# A minibinder against a winged helix-turn-helix regulator

A phenylalanine on the target's C-terminal helix sits at the centre of a largely hydrophobic site with basic residues along its rim. The target is a winged helix-turn-helix transcriptional regulator from a Candidatus Saccharibacteria bacterium, and the binder is a 72-residue, three-helix minibinder.

Target sequence: MLDNLSEEELLIIHRGFYVFGDSTSLKILYELNKFGDKNFSDLRDHLNINPASLSKKLKVLIEVGLVVADRTHDNLRVFYSIGKHRRALRKFLESFEKISKQL

Starting binder: DLEEFAENAMEFAKSLAETSLEAALGLFYFTLDVLEEAGRKTIGDSEEELRELRAILEEVDETMAEAERRSQ

The two are predicted to dock like this:
Amino acid sequence: MLDNLSEEELLIIHRGFYVFGDSTSLKILYELNKFGDKNFSDLRDHLNINPASLSKKLKVLIEVGLVVADRTHDNLRVFYSIGKHRRALRKFLESFEKISKQL
Amino acid sequence: DLEEFAENAMEFAKSLAETSLEAALGLFYFTLDVLEEAGRKTIGDSEEELRELRAILEEVDETMAEAERRSQ
Repeated sequence: MLDNLSEEELLIIHRGFYVFGDSTSLKILYELNKFGDKNFSDLRDHLNINPASLSKKLKVLIEVGLVVADRTHDNLRVFYSIGKHRRALRKFLESFEKISKQL
Repeated sequence: DLEEFAENAMEFAKSLAETSLEAALGLFYFTLDVLEEAGRKTIGDSEEELRELRAILEEVDETMAEAERRSQ
């Protein structure tokens, strides 16, 4: 199946794997889904992740609509939360977690 | 179980495609990789399960072709 893909299709697949083929992006989604909204520092510290890497992953997650950034009233702090597709994302993450323990 | 995972993943991918086709395609391929790995580990797979997996792969292939046409 994958051997029949054009060069352009492989590029699209590579971009998609940036979100789901990468454990960091999945951890961010799991954290926000389970614990609610968090600011950048909370995510960084809880996930123990490099700030530059976290920023890049959050930008992609926001671009695809899975995460939303909310500013506080004073515009000094940004909180991240699950955006669109919350129910479908939760069901996916829960079922994936169950089978991943068997793999 | 794998069938529940596949159903949830397909539902999520269809929903996600409304906002990001690239992310939905990535999810489809992630799901296929998981199902293929799990299929290799299952000894004595039923003919029905193998047929269902093949049908999913065919559906993803068609959805990918449609997504490619729309993205260009």

All structures and outcomes here are computed predictions, unverified by experiment. Each mutant is made from the incumbent, the best design so far, and its changes carry forward only if it takes over.

## The aromatic patch around target F92

For the L27G/F30L/D33T/E37L mutant, predicted binding strength shrinks. In the incumbent's helix 2, L27 and F30 cover target F20 and F92, with F30 also reaching F96, while D33 and E37 only graze the target. The mutant has no reliable pose. Lost hydrophobic bulk is a plausible cause, though no change is isolated.

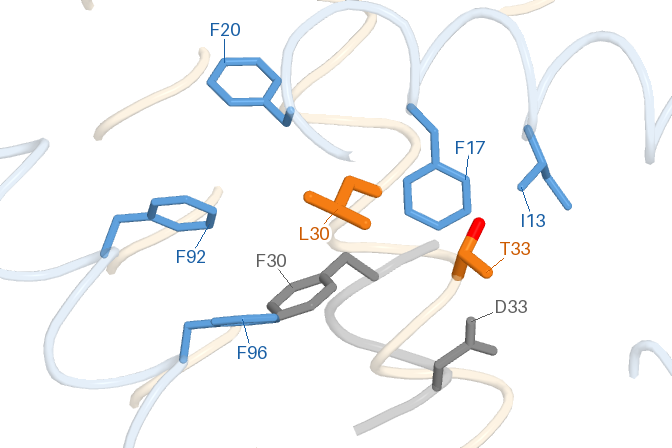
F30L and D33T near target F17, F20, F92 and F96, with old side chains gray, new ones orange and target residues blue. Throughout, dashed lines are the polar contacts of just the one model drawn; only those that persist from model to model count as bonds in the text.

Computationally, L2I/L16R/L25T binds less well than the incumbent. Binder L2 and L25 normally meet target I99 and I12 respectively, and L16 lies against target F20, L66 and H85. The new contacts are uncertain, but a charged arginine may suit that mostly nonpolar spot poorly.

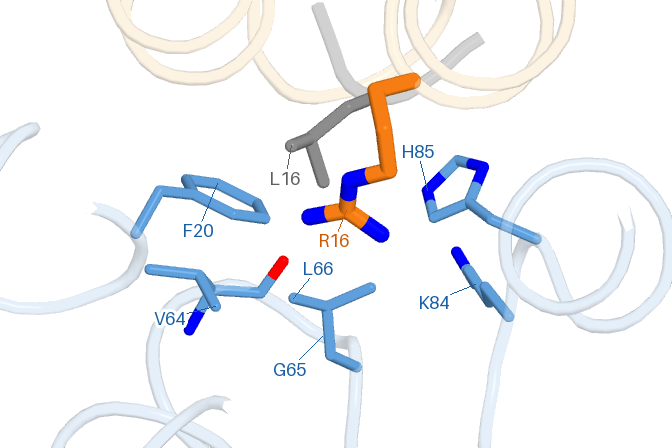
L16R, overlaid on the earlier pose, near target F20, L66 and H85.

F12L/S15E is predicted to be a stronger binder and becomes the incumbent. On helix 1, leucine 12 keeps target F20, A88, L89 and F92 while giving up L66 and H85. E15 retains serine's side-chain hydrogen bond to target H85, though the bonds from its backbone and from binder T19 to that histidine disappear. Leucine may fit more easily, or glutamate may partner histidine better.

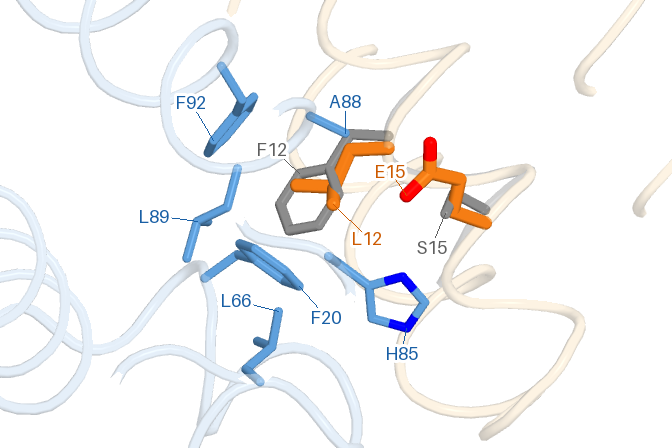
F12L and S15E with target F20, H85, A88, L89 and F92.

N8E/E22Q/L25A/E58L seems to diminish predicted affinity sharply. The incumbent's N8 hydrogen-bonds to target S95 and the K91 backbone, and its E22 forms a salt bridge with target R15; the other two positions hardly touch. No clear pose emerges. Glutamate cannot donate a hydrogen bond as asparagine does, which may contribute.

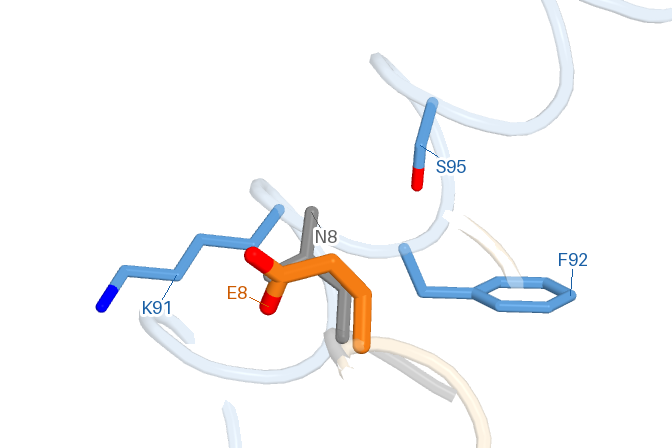
N8E beside target K91, F92 and S95.

Here L12W lowers modelled binding greatly. Leucine nestles among target F20, A88, L89 and F92, whereas the tryptophan mutant cannot be placed reliably. Since phenylalanine and leucine are both accommodated, this single change suggests a size limit.

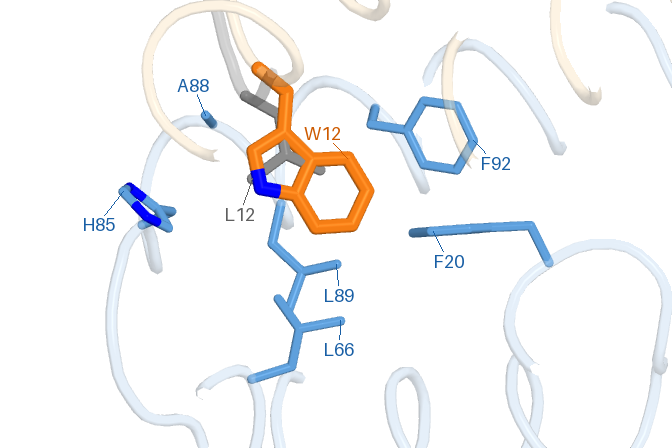
L12W among target F20, A88, L89 and F92.

Carrying F5L/V34L, the binder is expected to be far weaker than the incumbent. Binder F5 spans target F92, S95, F96 and I99, and V34 also meets F96. With no dependable pose, either the missing ring or crowding at position 34 could be responsible.

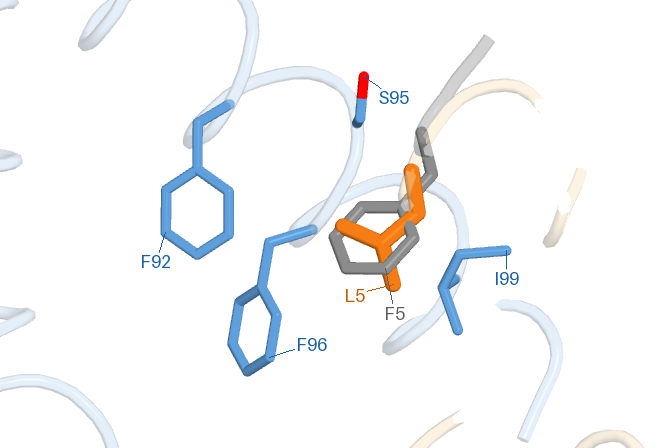
F5L against target F92, S95, F96 and I99.

## The target's V64 edge and the helices around the patch

For L16M/S20V/G26S/E58F, predicted binding strength falls steeply. Binder L16 rests on target F20, L66 and H85, and loop residue S20 on V64. Binder G26 skims target G16 and F17, where even serine might crowd, while E58 brushes target M1. The mutant's placement is unresolved, so the cause stays open.

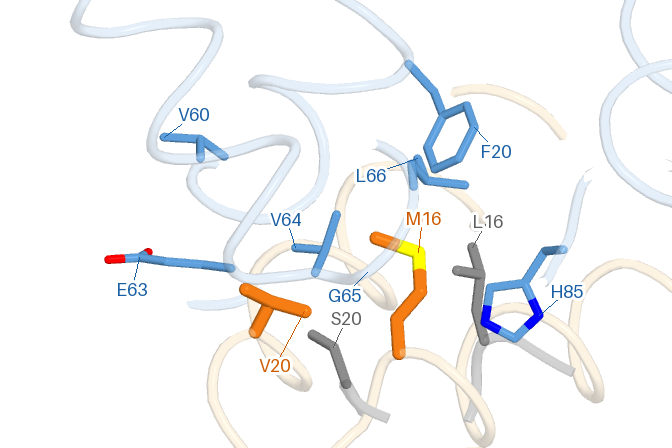
L16M and S20V, overlaid on the earlier pose, near target F20, V64 and L66.

Computationally, L2V/T19S/L27T/E68N compares very unfavorably with the incumbent. Beforehand, binder L2 touches target I99, T19 hydrogen-bonds to the V64 backbone, L27 covers F20 and F92, and E68 sits near the like-charged target E9. No convincing pose remains. A small polar threonine facing aromatic rings may cost more than removing that repulsion gains.

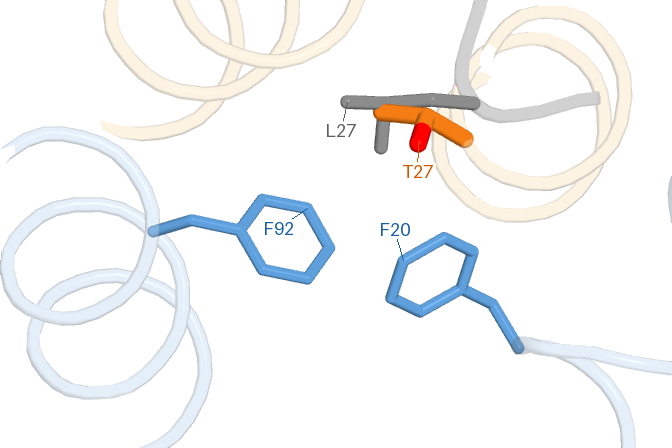
L27T facing target F20 and F92.

L50Q is modelled as a stronger binder and takes over as incumbent. Neither leucine nor glutamine at this helix 3 position contacts the target consistently. Elsewhere, binder E22 gains contact with target I12, and T19 loses its bond to the V64 backbone. These contacts do not explain the gain.

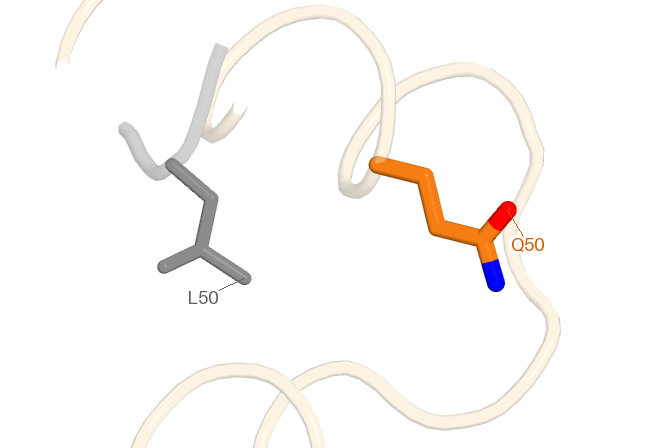
L50Q, with the old binder overlaid on the new pose and no target residue nearby.

F5I/Y29A seems to cut computed affinity severely. It removes binder F5's ring from target F92, S95, F96 and I99, and Y29's ring from target L2 and I13, leaving no trustworthy pose. As with F5L, an aliphatic side chain may be a poor substitute against the target's phenylalanines.

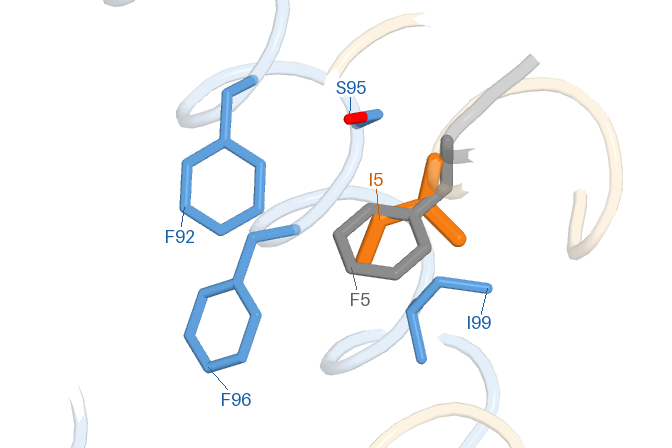
F5I near target F92, S95, F96 and I99.

Here L21Y/L27F/Y29E lowers predicted binding by a wide margin. Binder L21 has no lasting contact, L27 meets target F20 and F92, and Y29 meets target L2 and I13. The new arrangement is uncertain: phenylalanine may be too bulky at 27, or glutamate unwelcome beside nonpolar residues.

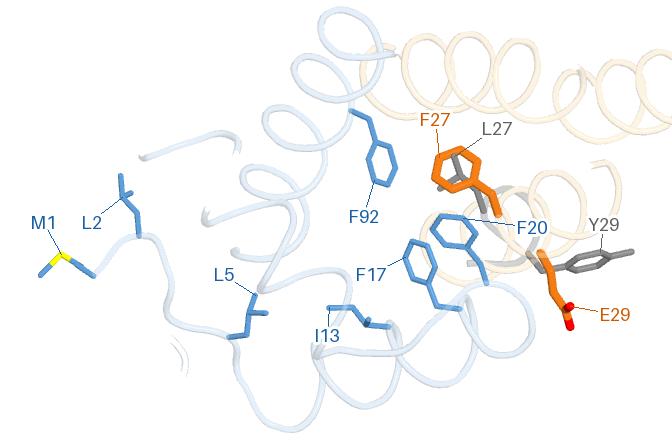
L27F and Y29E with target L2, I13, F20 and F92.

Carrying F5K/N8R/S20V/E68D, the binder is predicted to be much weaker than the incumbent. Long cations replace both the ring on target F92 and F96 and the amide bonded to K91 and S95. Binder S20 normally touches target V64, while E68 has no steady partner. No pose is well defined, but charge on the aromatic patch and repulsion from target K91 are plausible costs.

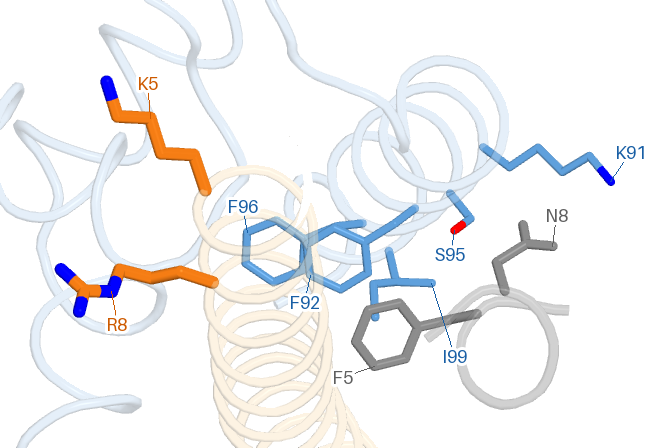
F5K and N8R, overlaid on the earlier pose, near target K91, F92, S95 and F96.

## The rims at target Y18, K84 and L103

For E22K/Y29N, computed binding strength grows, making this the incumbent. Binder position 22 trades target I12 and the R15 salt bridge for contact with Y18, which binder A23 now also touches. N29 leaves target L2 and I13 and only brushes G16. Lysine's long chain may suit the tyrosine ring. Binder Y29 appears dispensable here, which shifts suspicion for the earlier losses toward F5I and L27F.

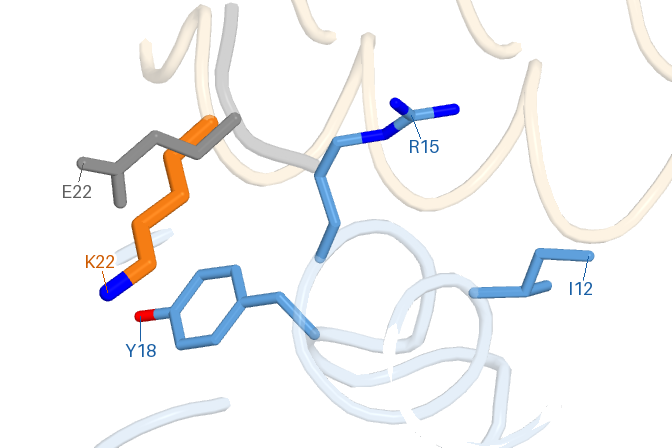
E22K with target I12, R15 and Y18.

T19E/T42L/M64E seems to enhance predicted affinity, and all three changes are kept. E19 exchanges threonine's bond to the target V64 backbone for a salt bridge with K84 and a hydrogen bond to H85. Binder L42 reaches target Q102 and L103, where threonine had no steady contact, while position 64 stays clear of the interface. Charge pairing and added packing may both help.

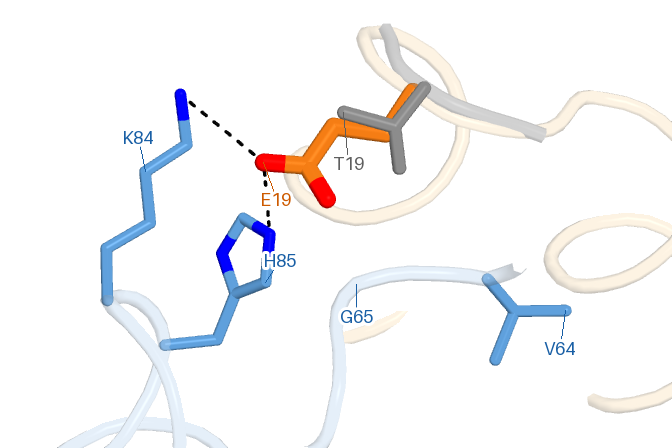
T19E near target V64, K84 and H85.

Here D1S/K14R/L32K/D33A raises modelled binding and becomes the incumbent. Binder position 1 still grazes target I99, and positions 14 and 32 have no steady contact before or after. A33 lies on target F17 as aspartate did, and binder F30 regains contact with that ring. Removing a charge beside F17 may help, though the change is not isolated.

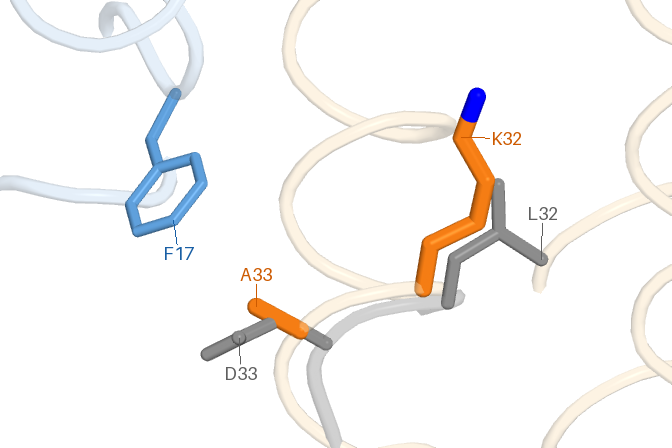
D33A and L32K with target F17.

Computationally, E19R/K22Q/A33L/A38P binds far less well than the incumbent. R19 puts a positive charge beside target K84 in place of the salt bridge, a likely penalty. Q22 swaps target Y18 for a hydrogen bond to R15, and L33 still meets F17. Proline may distort helix 2, where position 38 and K41 both lose touch with target L103.

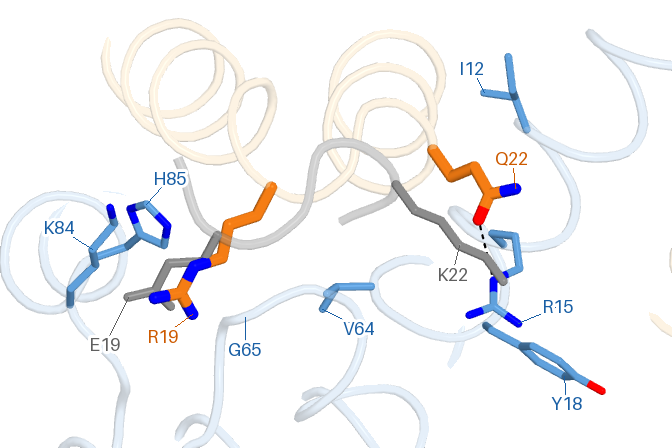
E19R and K22Q near target R15, Y18, K84 and H85.

Carrying L16Y/E19V/L42M, the binder is expected to be much weaker than the incumbent. Y16 keeps target L66 but leaves F20 for V64, hydrogen-bonding to its backbone. V19 touches target H85 without glutamate's salt bridge or hydrogen bond, and M42 keeps Q102 but loses L103. Binder A23 and A33 also part from target Y18 and F17. These losses probably add up.

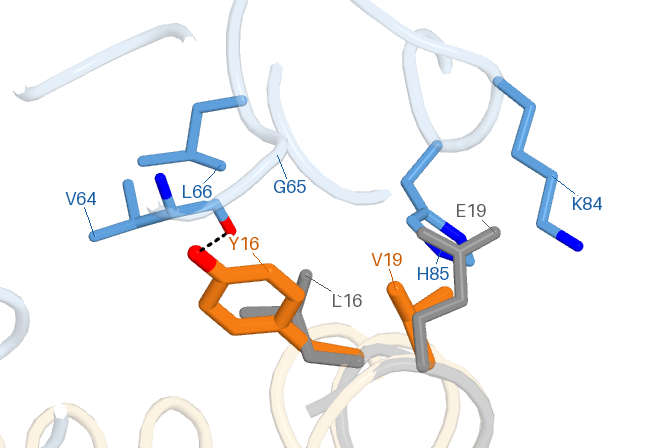
L16Y and E19V near target V64, L66, K84 and H85, with the old binder overlaid on the new pose.

## The whole interface

The best design carries D1S, F12L, K14R, S15E, T19E, E22K, Y29N, L32K, D33A, T42L, L50Q and M64E. It is predicted to bind far better than the start, with a confidently modelled interface.

Final binder: SLEEFAENAMELARELAEESLKAALGLFNFTKAVLEEAGRKLIGDSEEEQRELRAILEEVDETEAEAERRSQ

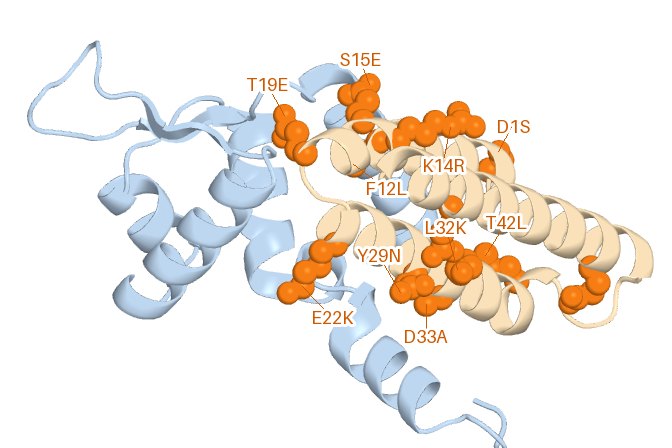
The final complex, with the target pale blue, the binder pale orange and changed side chains as orange spheres.

The predictions favor a closely fitted hydrophobic centre over target F20, F92 and F96: phenylalanine at binder positions 5 and 30, and leucine at 12, 16 and 27. Around it, they favor asparagine at 8 for target K91 and S95, and glutamates at 11, 15 and 19 for target K91, H85 and K84. Along helix 2, the preferred design sets lysine 22 on target Y18, alanine 33 on F17, and leucine 42 on Q102 and L103.

The clearest thing to avoid is tryptophan at 12. With less certainty, since those changes come in groups, the predictions also disfavor removing the ring at 5, replacing leucine at 16 or 27, placing positive charge near target K84 or K91, and putting proline in helix 2.